Tuning a minibinder against bacterial lactoylglutathione lyase

The starting design is an 83-residue minibinder that lays its third and fourth helices against a bacterial lactoylglutathione lyase.

Target sequence: MRYLHTMVRVKDLDASLAFYTTLFGLEEIRRHENEKGRFTLVFLAARDDLDRARSEKAPCLELTYNWDTEDYSGGRNFGHLAYEVDDIYAICQKLMENGITINRPPRDGNMAFVRSPDGISIEILQKGSPLPAAEPWASMGNTGVW

Starting binder sequence: QITLREALDRFLARNPDADKEAMERTLADIERLAVNASPSLRRFTRYIAKIIDETDDPRIAADLLARLRRSARRDLERRRRRQ

Modelled complex:
Amino acid sequence: MRYLHTMVRVKDLDASLAFYTTLFGLEEIRRHENEKGRFTLVFLAARDDLDRARSEKAPCLELTYNWDTEDYSGGRNFGHLAYEVDDIYAICQKLMENGITINRPPRDGNMAFVRSPDGISIEILQKGSPLPAAEPWASMGNTGVW
Amino acid sequence: QITLREALDRFLARNPDADKEAMERTLADIERLAVNASPSLRRFTRYIAKIIDETDDPRIAADLLARLRRSARRDLERRRRRQ
Repeated sequence: MRYLHTMVRVKDLDASLAFYTTLFGLEEIRRHENEKGRFTLVFLAARDDLDRARSEKAPCLELTYNWDTEDYSGGRNFGHLAYEVDDIYAICQKLMENGITINRPPRDGNMAFVRSPDGISIEILQKGSPLPAAEPWASMGNTGVW
Repeated sequence: QITLREALDRFLARNPDADKEAMERTLADIERLAVNASPSLRRFTRYIAKIIDETDDPRIAADLLARLRRSARRDLERRRRRQ
């Protein structure tokens, strides 16, 4: 058995791609359009996974865009995606400077939460040891739910 | 709701070293392509306008405008095929 991907549905594909690639730093590695089924699939991979994701098609995040407008709601049972990063302060600073809410800031230099445009919860974890506490993060309060 | 034109004007005022001419040309292209824009293109335009109004990074603003121009071209092509 081998893990391939988790799929999430997106209301607006272009908005999700701007978020997950330009802002969050994933890369698009594969795309499939099905005109009969009226959907688009986009597969994204983290930078450190790109060689495996391209050669072995895993691990990935799959975005499913249905061309006919749908409303999606979360449930209590799905938790979050998680990504390990080289510098949690740098990614949170980039996201915040670009208008993304930091729902749980990295006060401990180790962990943060943000949400996608569709409200998908994303955990961000510091690779290795937690970074030394630093402002503005150490005193930053939570915003919303994650 | 801030318009894309307003957001770019504010961005350029905050970022005097940005390539104003290139960004204004890209915006003009978007506005020309987006005549009779679909609902989905209008939603994406509002999303991009909000981010451009927040960012101080010219590379991010330029990438987002380029994404929006590509989306506007696809939207126009789709609308013409239905005619």

On helix 3, the binder's Arg43 pairs with target Asp12, while Phe44 and Tyr47 cover target Ala15. On helix 4, Ile60, Asp63, Leu64 and Arg67 gather around target Thr22, and Ser71 and Arg74 engage target Asp14.

All structures and binding effects described here are computed, not measured in a laboratory. Each trial makes one or two replacements in the parent sequence, meaning the best binder so far.

Trial 1 makes the loop replacement Asp56Thr, and predicted binding is essentially unchanged. The aspartate has no lasting contact with the target, and the threonine only grazes target Glu97. The parent sequence stays as it is.

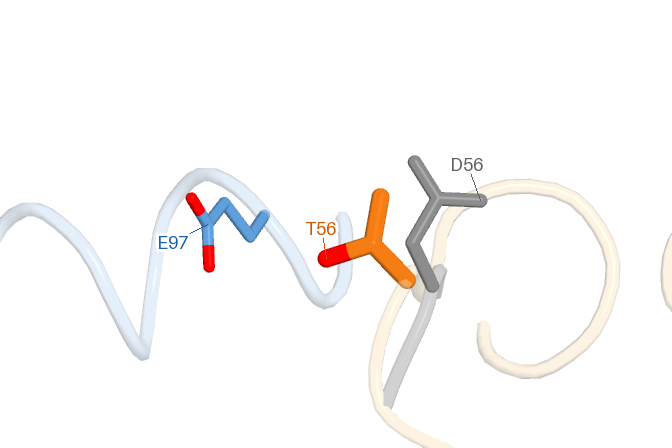
Asp56Thr beside target Glu97, with the old side chain in gray, the new one in orange and the target in blue. Only one of the repeated predictions is pictured each time, with dashes for its possible hydrogen bonds; some don't hold up in repeat predictions, and the text doesn't count them.

Trial 2, Arg67Trp on helix 4, brings a large predicted loss. Arginine rests on target Ala18 and hydrogen-bonds to Thr21 and Thr22. Tryptophan lies against target Leu17 and Ala18 and bonds to Asp14, but gives up both threonines, and binder Asp63 also loses its hold on target Thr22. The new contacts apparently cannot make up for that polar network, and arginine stays.

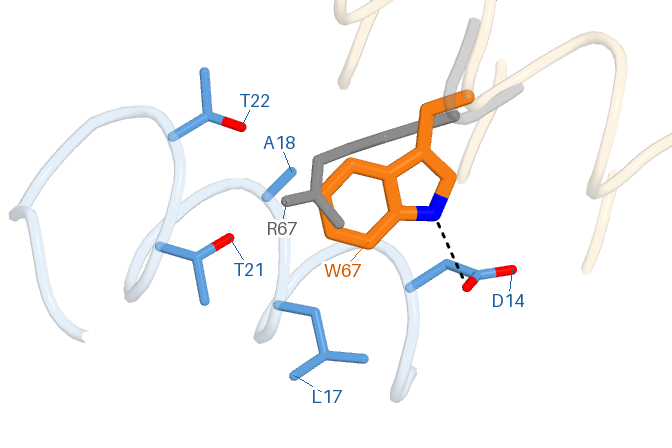
Arg67Trp with target Asp14, Leu17, Ala18, Thr21 and Thr22.

In trial 3, Arg74Tyr, farther along helix 4, underperforms in silico and is dropped. A salt bridge to target Asp14 gives way to a glancing contact with target Glu33, probably a poor exchange in this parent sequence.

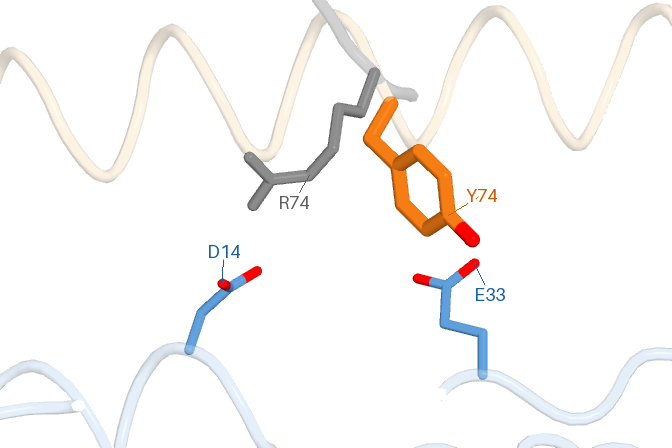
Arg74Tyr with target Asp14 and Glu33.

Trial 4 tries Arg67Leu, which is expected to reduce affinity sharply. The binder cannot be placed reliably, so its new contacts are unknown. Leucine's side chain cannot hydrogen-bond to the target threonines, which again suggests that this position needs a polar tip able to reach them. Arginine is retained.

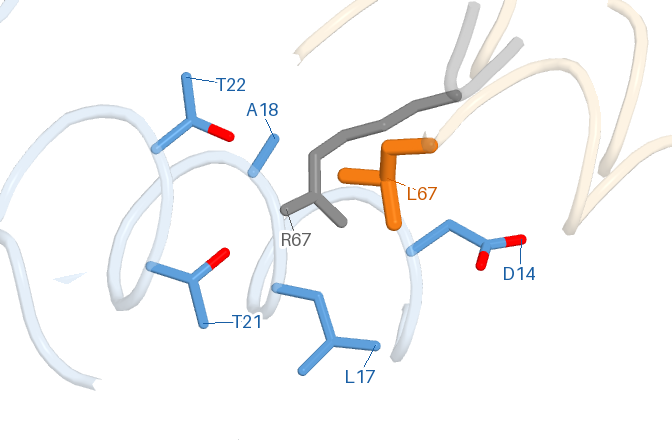
Arg67Leu with target Asp14, Leu17, Ala18, Thr21 and Thr22.

Trial 5, Glu54Val at the end of helix 3, gives a predicted gain. The side chain's contact shifts from target Gly99 to Asn98. Glutamate makes no salt bridge here, so a compact nonpolar group may fit without the cost of partly burying a charge. Val54 joins the parent sequence.

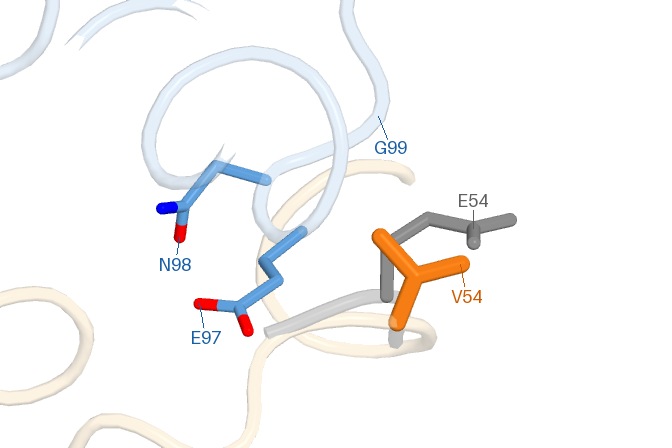
Glu54Val with target Glu97, Asn98 and Gly99.

Trial 6 combines Thr55Arg in the loop with Arg74Asn on helix 4, and the predicted loss is large. In the parent sequence, Thr55 hydrogen-bonds to target Asn98 and Arg74 pairs with target Asp14. The variant has no dependable binding geometry, and either replacement, or both, could be responsible. Neither is kept.

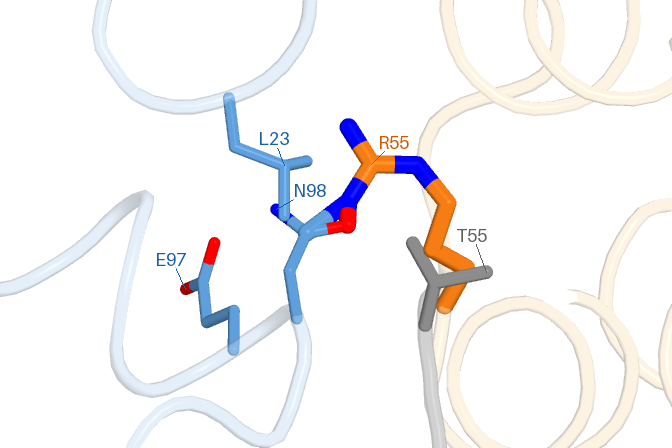
Thr55Arg with target Leu23, Glu97 and Asn98.

Asp63Tyr on helix 4, in trial 7, is expected to reduce affinity. Tyrosine still leans on target Thr22 but lacks the aspartate's hydrogen bond, and binder Arg67 loses its bonds to target Thr21 and Thr22. The bulky ring seems to disturb its neighbor as well as its own site, so Asp63 remains.

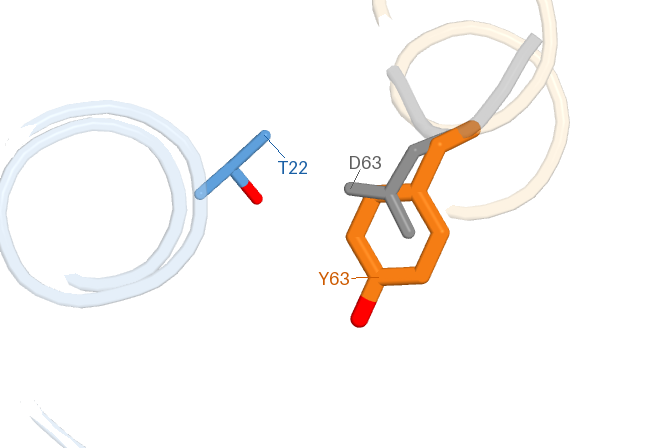
Asp63Tyr with target Thr22.

With Leu76Ala on helix 4, trial 8 outperforms the parent sequence in silico. Neither side chain makes sustained contact with the target. The one new feature, binder Arg43 approaching the similarly charged target Lys11, does not explain the gain. Ala76 is carried forward.

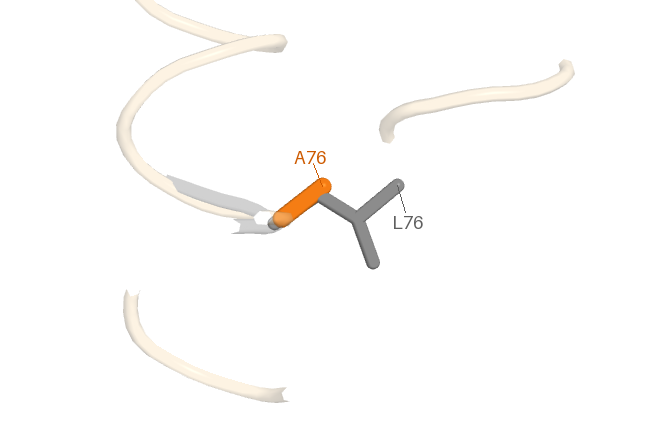
Leu76Ala, with no target residue close enough to draw.

Trial 9 places Arg82Gln near the end of helix 4 and leaves predicted affinity about level. Neither residue engages the target in any consistent way, and the replacement is not adopted.

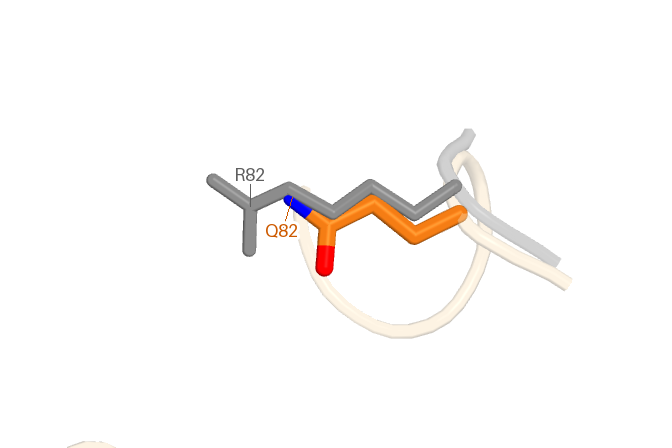
Arg82Gln, with no target residue near enough to show.

Trial 10, Ile51Tyr on helix 3, underperforms badly in silico. Isoleucine sits against target Asn98, whereas tyrosine reaches target Leu23 and Ile100. Two turns away, binder Arg43 loses its salt bridge to target Asp12 and moves away from Lys11. The larger ring may shift how the whole helix sits, and it is discarded.

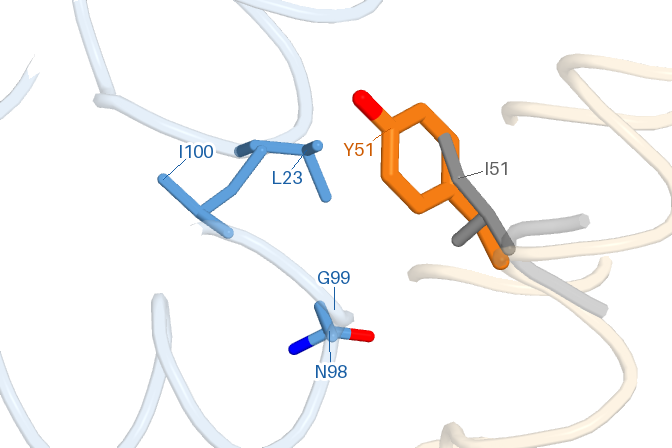
Ile51Tyr with target Leu23, Asn98, Gly99 and Ile100.

In trial 11, Phe44Met on helix 3 produces a predicted loss. Methionine touches target Asp14 and Ala15, just as phenylalanine does. The binder even adds contacts, from Ser40 and Arg43 to target Asp12 and from Leu64 to target Ala18, so the contacts do not account for the result. The parent sequence is unchanged.

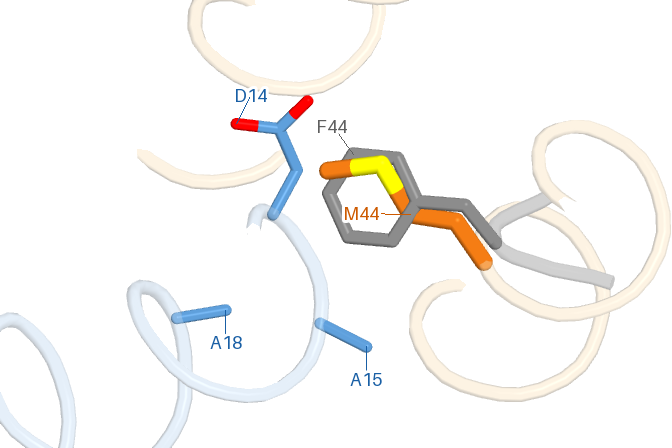
Phe44Met with target Asp14, Ala15 and Ala18.

Trial 12 pairs Ile48Val on helix 3 with Arg67Gln on helix 4, with no appreciable change in predicted binding. Valine gives up a faint contact with target Ala18. Glutamine lets go of target Ala18 and Thr21 but keeps a hydrogen bond to Thr22, which may be why it is tolerated where tryptophan and leucine are not, although it is not tested alone. Neither replacement is carried forward.

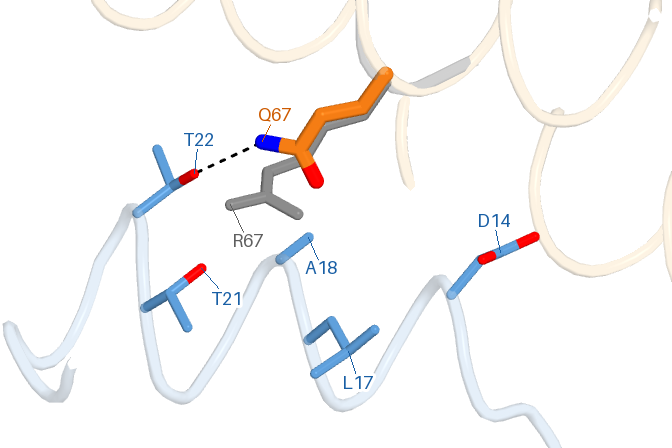
Arg67Gln with target Asp14, Leu17, Ala18, Thr21 and Thr22.

Trial 13 changes helix 3 twice, with Phe44Tyr and Tyr47Gly, and is expected to reduce affinity greatly. No trustworthy arrangement of the complex emerges. Glycine removes the ring that covers target Ala15 and Pro117 and tends to destabilize helices, but its effect cannot be separated from that of the new hydroxyl at position 44. Both are dropped.

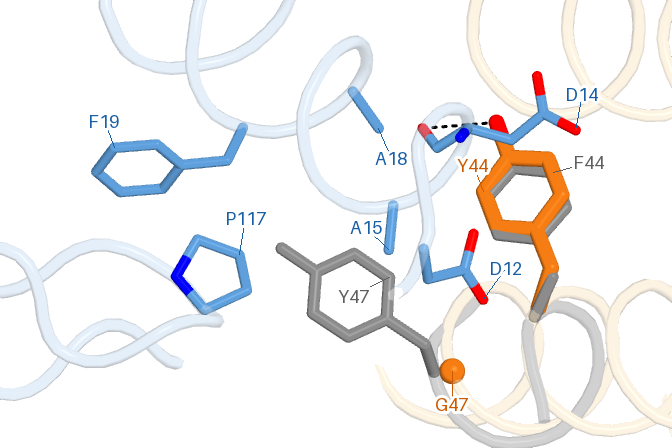
Phe44Tyr and Tyr47Gly with target Asp12, Asp14, Ala15, Ala18, Phe19 and Pro117.

Trial 14 joins Phe44Val with Arg82Gln, and the result is a predicted gain. Valine sits against target Asp12 and Asp14, leaving Ala15, while Gln82 only brushes target Arg38. Binder Ser40 gains hydrogen bonds to target Asp12 and Tyr65, and binder Arg43 settles against Asp12. In exchange, binder Ile51 leaves target Asn98, and binder Arg67 loses its bond to target Thr22.

Because Arg82Gln alone is neutral in the same parent sequence, valine probably supplies the gain. Its short, branched side chain may let helix 3 seat more closely than phenylalanine or methionine allows. Both replacements enter the parent sequence.

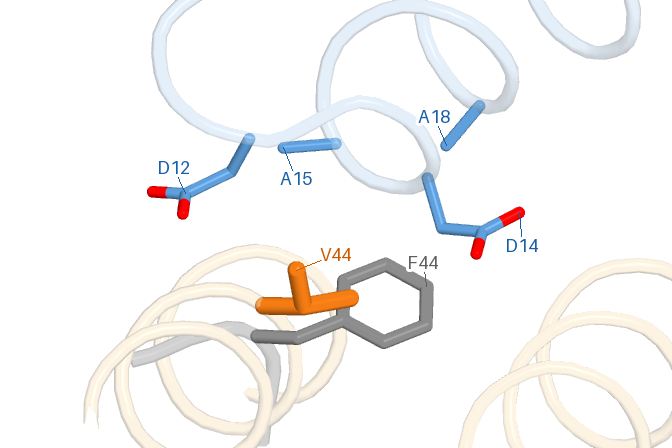
Phe44Val with target Asp12, Asp14, Ala15 and Ala18.

In trial 15, Arg74Leu and Arg81Lys on helix 4 roughly match the parent sequence in silico. Lysine preserves the salt bridge to target Glu35. Leucine merely skims target Glu33 and loses the bridge to Asp14, but it also removes a positive charge that now lies near target Arg31. These effects may cancel, whereas Arg74Tyr in trial 3 has no such repulsion to relieve. The pair is not kept.

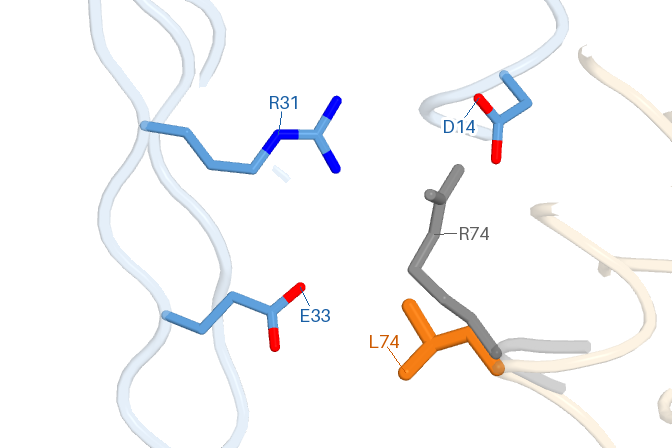
Arg74Leu with target Asp14, Arg31 and Glu33.

Trial 16 puts Leu64Pro into helix 4, at a large predicted loss. Leucine spans target Ala18 and Thr22, while proline reaches only Ala18. Binder Lys50 gains a hydrogen bond to the backbone of target Gly99, but binder Ser40 loses its bonds to target Asp12 and Tyr65. Proline lacks the backbone amide hydrogen a helix relies on, so distortion is a likely cause. Leucine stays.

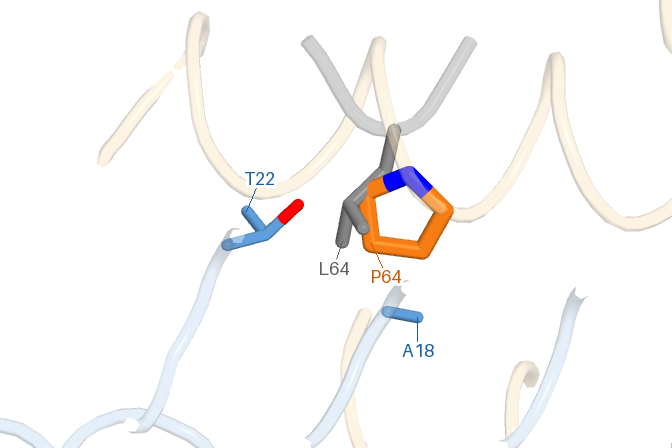
Leu64Pro with target Ala18 and Thr22.

The best design overall comes from trial 14 and carries Phe44Val, Glu54Val, Leu76Ala and Arg82Gln. It far outperforms the starting design in silico, and its interface is predicted with confidence.

Final binder sequence: QITLREALDRFLARNPDADKEAMERTLADIERLAVNASPSLRRVTRYIAKIIDVTDDPRIAADLLARLRRSARRDAERRRRQQ

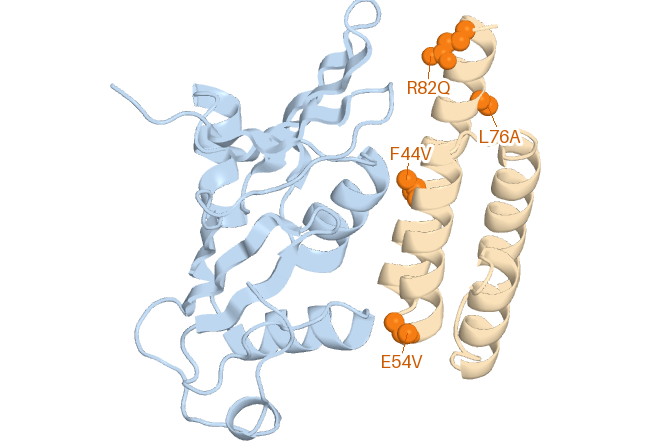
The final complex, with the target in pale blue, the binder in pale orange and the side chains that differ from the start as orange spheres.

Against this target, the predictions favor compact nonpolar side chains at binder positions 44 and 54, with Tyr47 retained over target Ala15 and Pro117. Polar groups flank them: binder Ser40 and Arg43 hold target Asp12, and binder Thr55 bonds to target Asn98. Around target Thr21 and Thr22, the favored binder combines nonpolar Ile60 and Leu64 with a small hydrogen-bonding residue at 63 and a long, flexible polar one at 67. Farther along, binder Ser71, Arg74, Arg78 and Arg81 meet the target's acidic Asp14, Glu33 and Glu35, although the charge at 74 appears dispensable when it lies near target Arg31. Off the interface, alanine is preferred to leucine at 76.

The predictions argue against aromatic rings at binder positions 51, 63, 67 and 74, leucine at 67, methionine at 44 and proline at 64. Several of these make new contacts locally while costing hydrogen bonds or salt bridges elsewhere, so a replacement is best judged across the whole interface.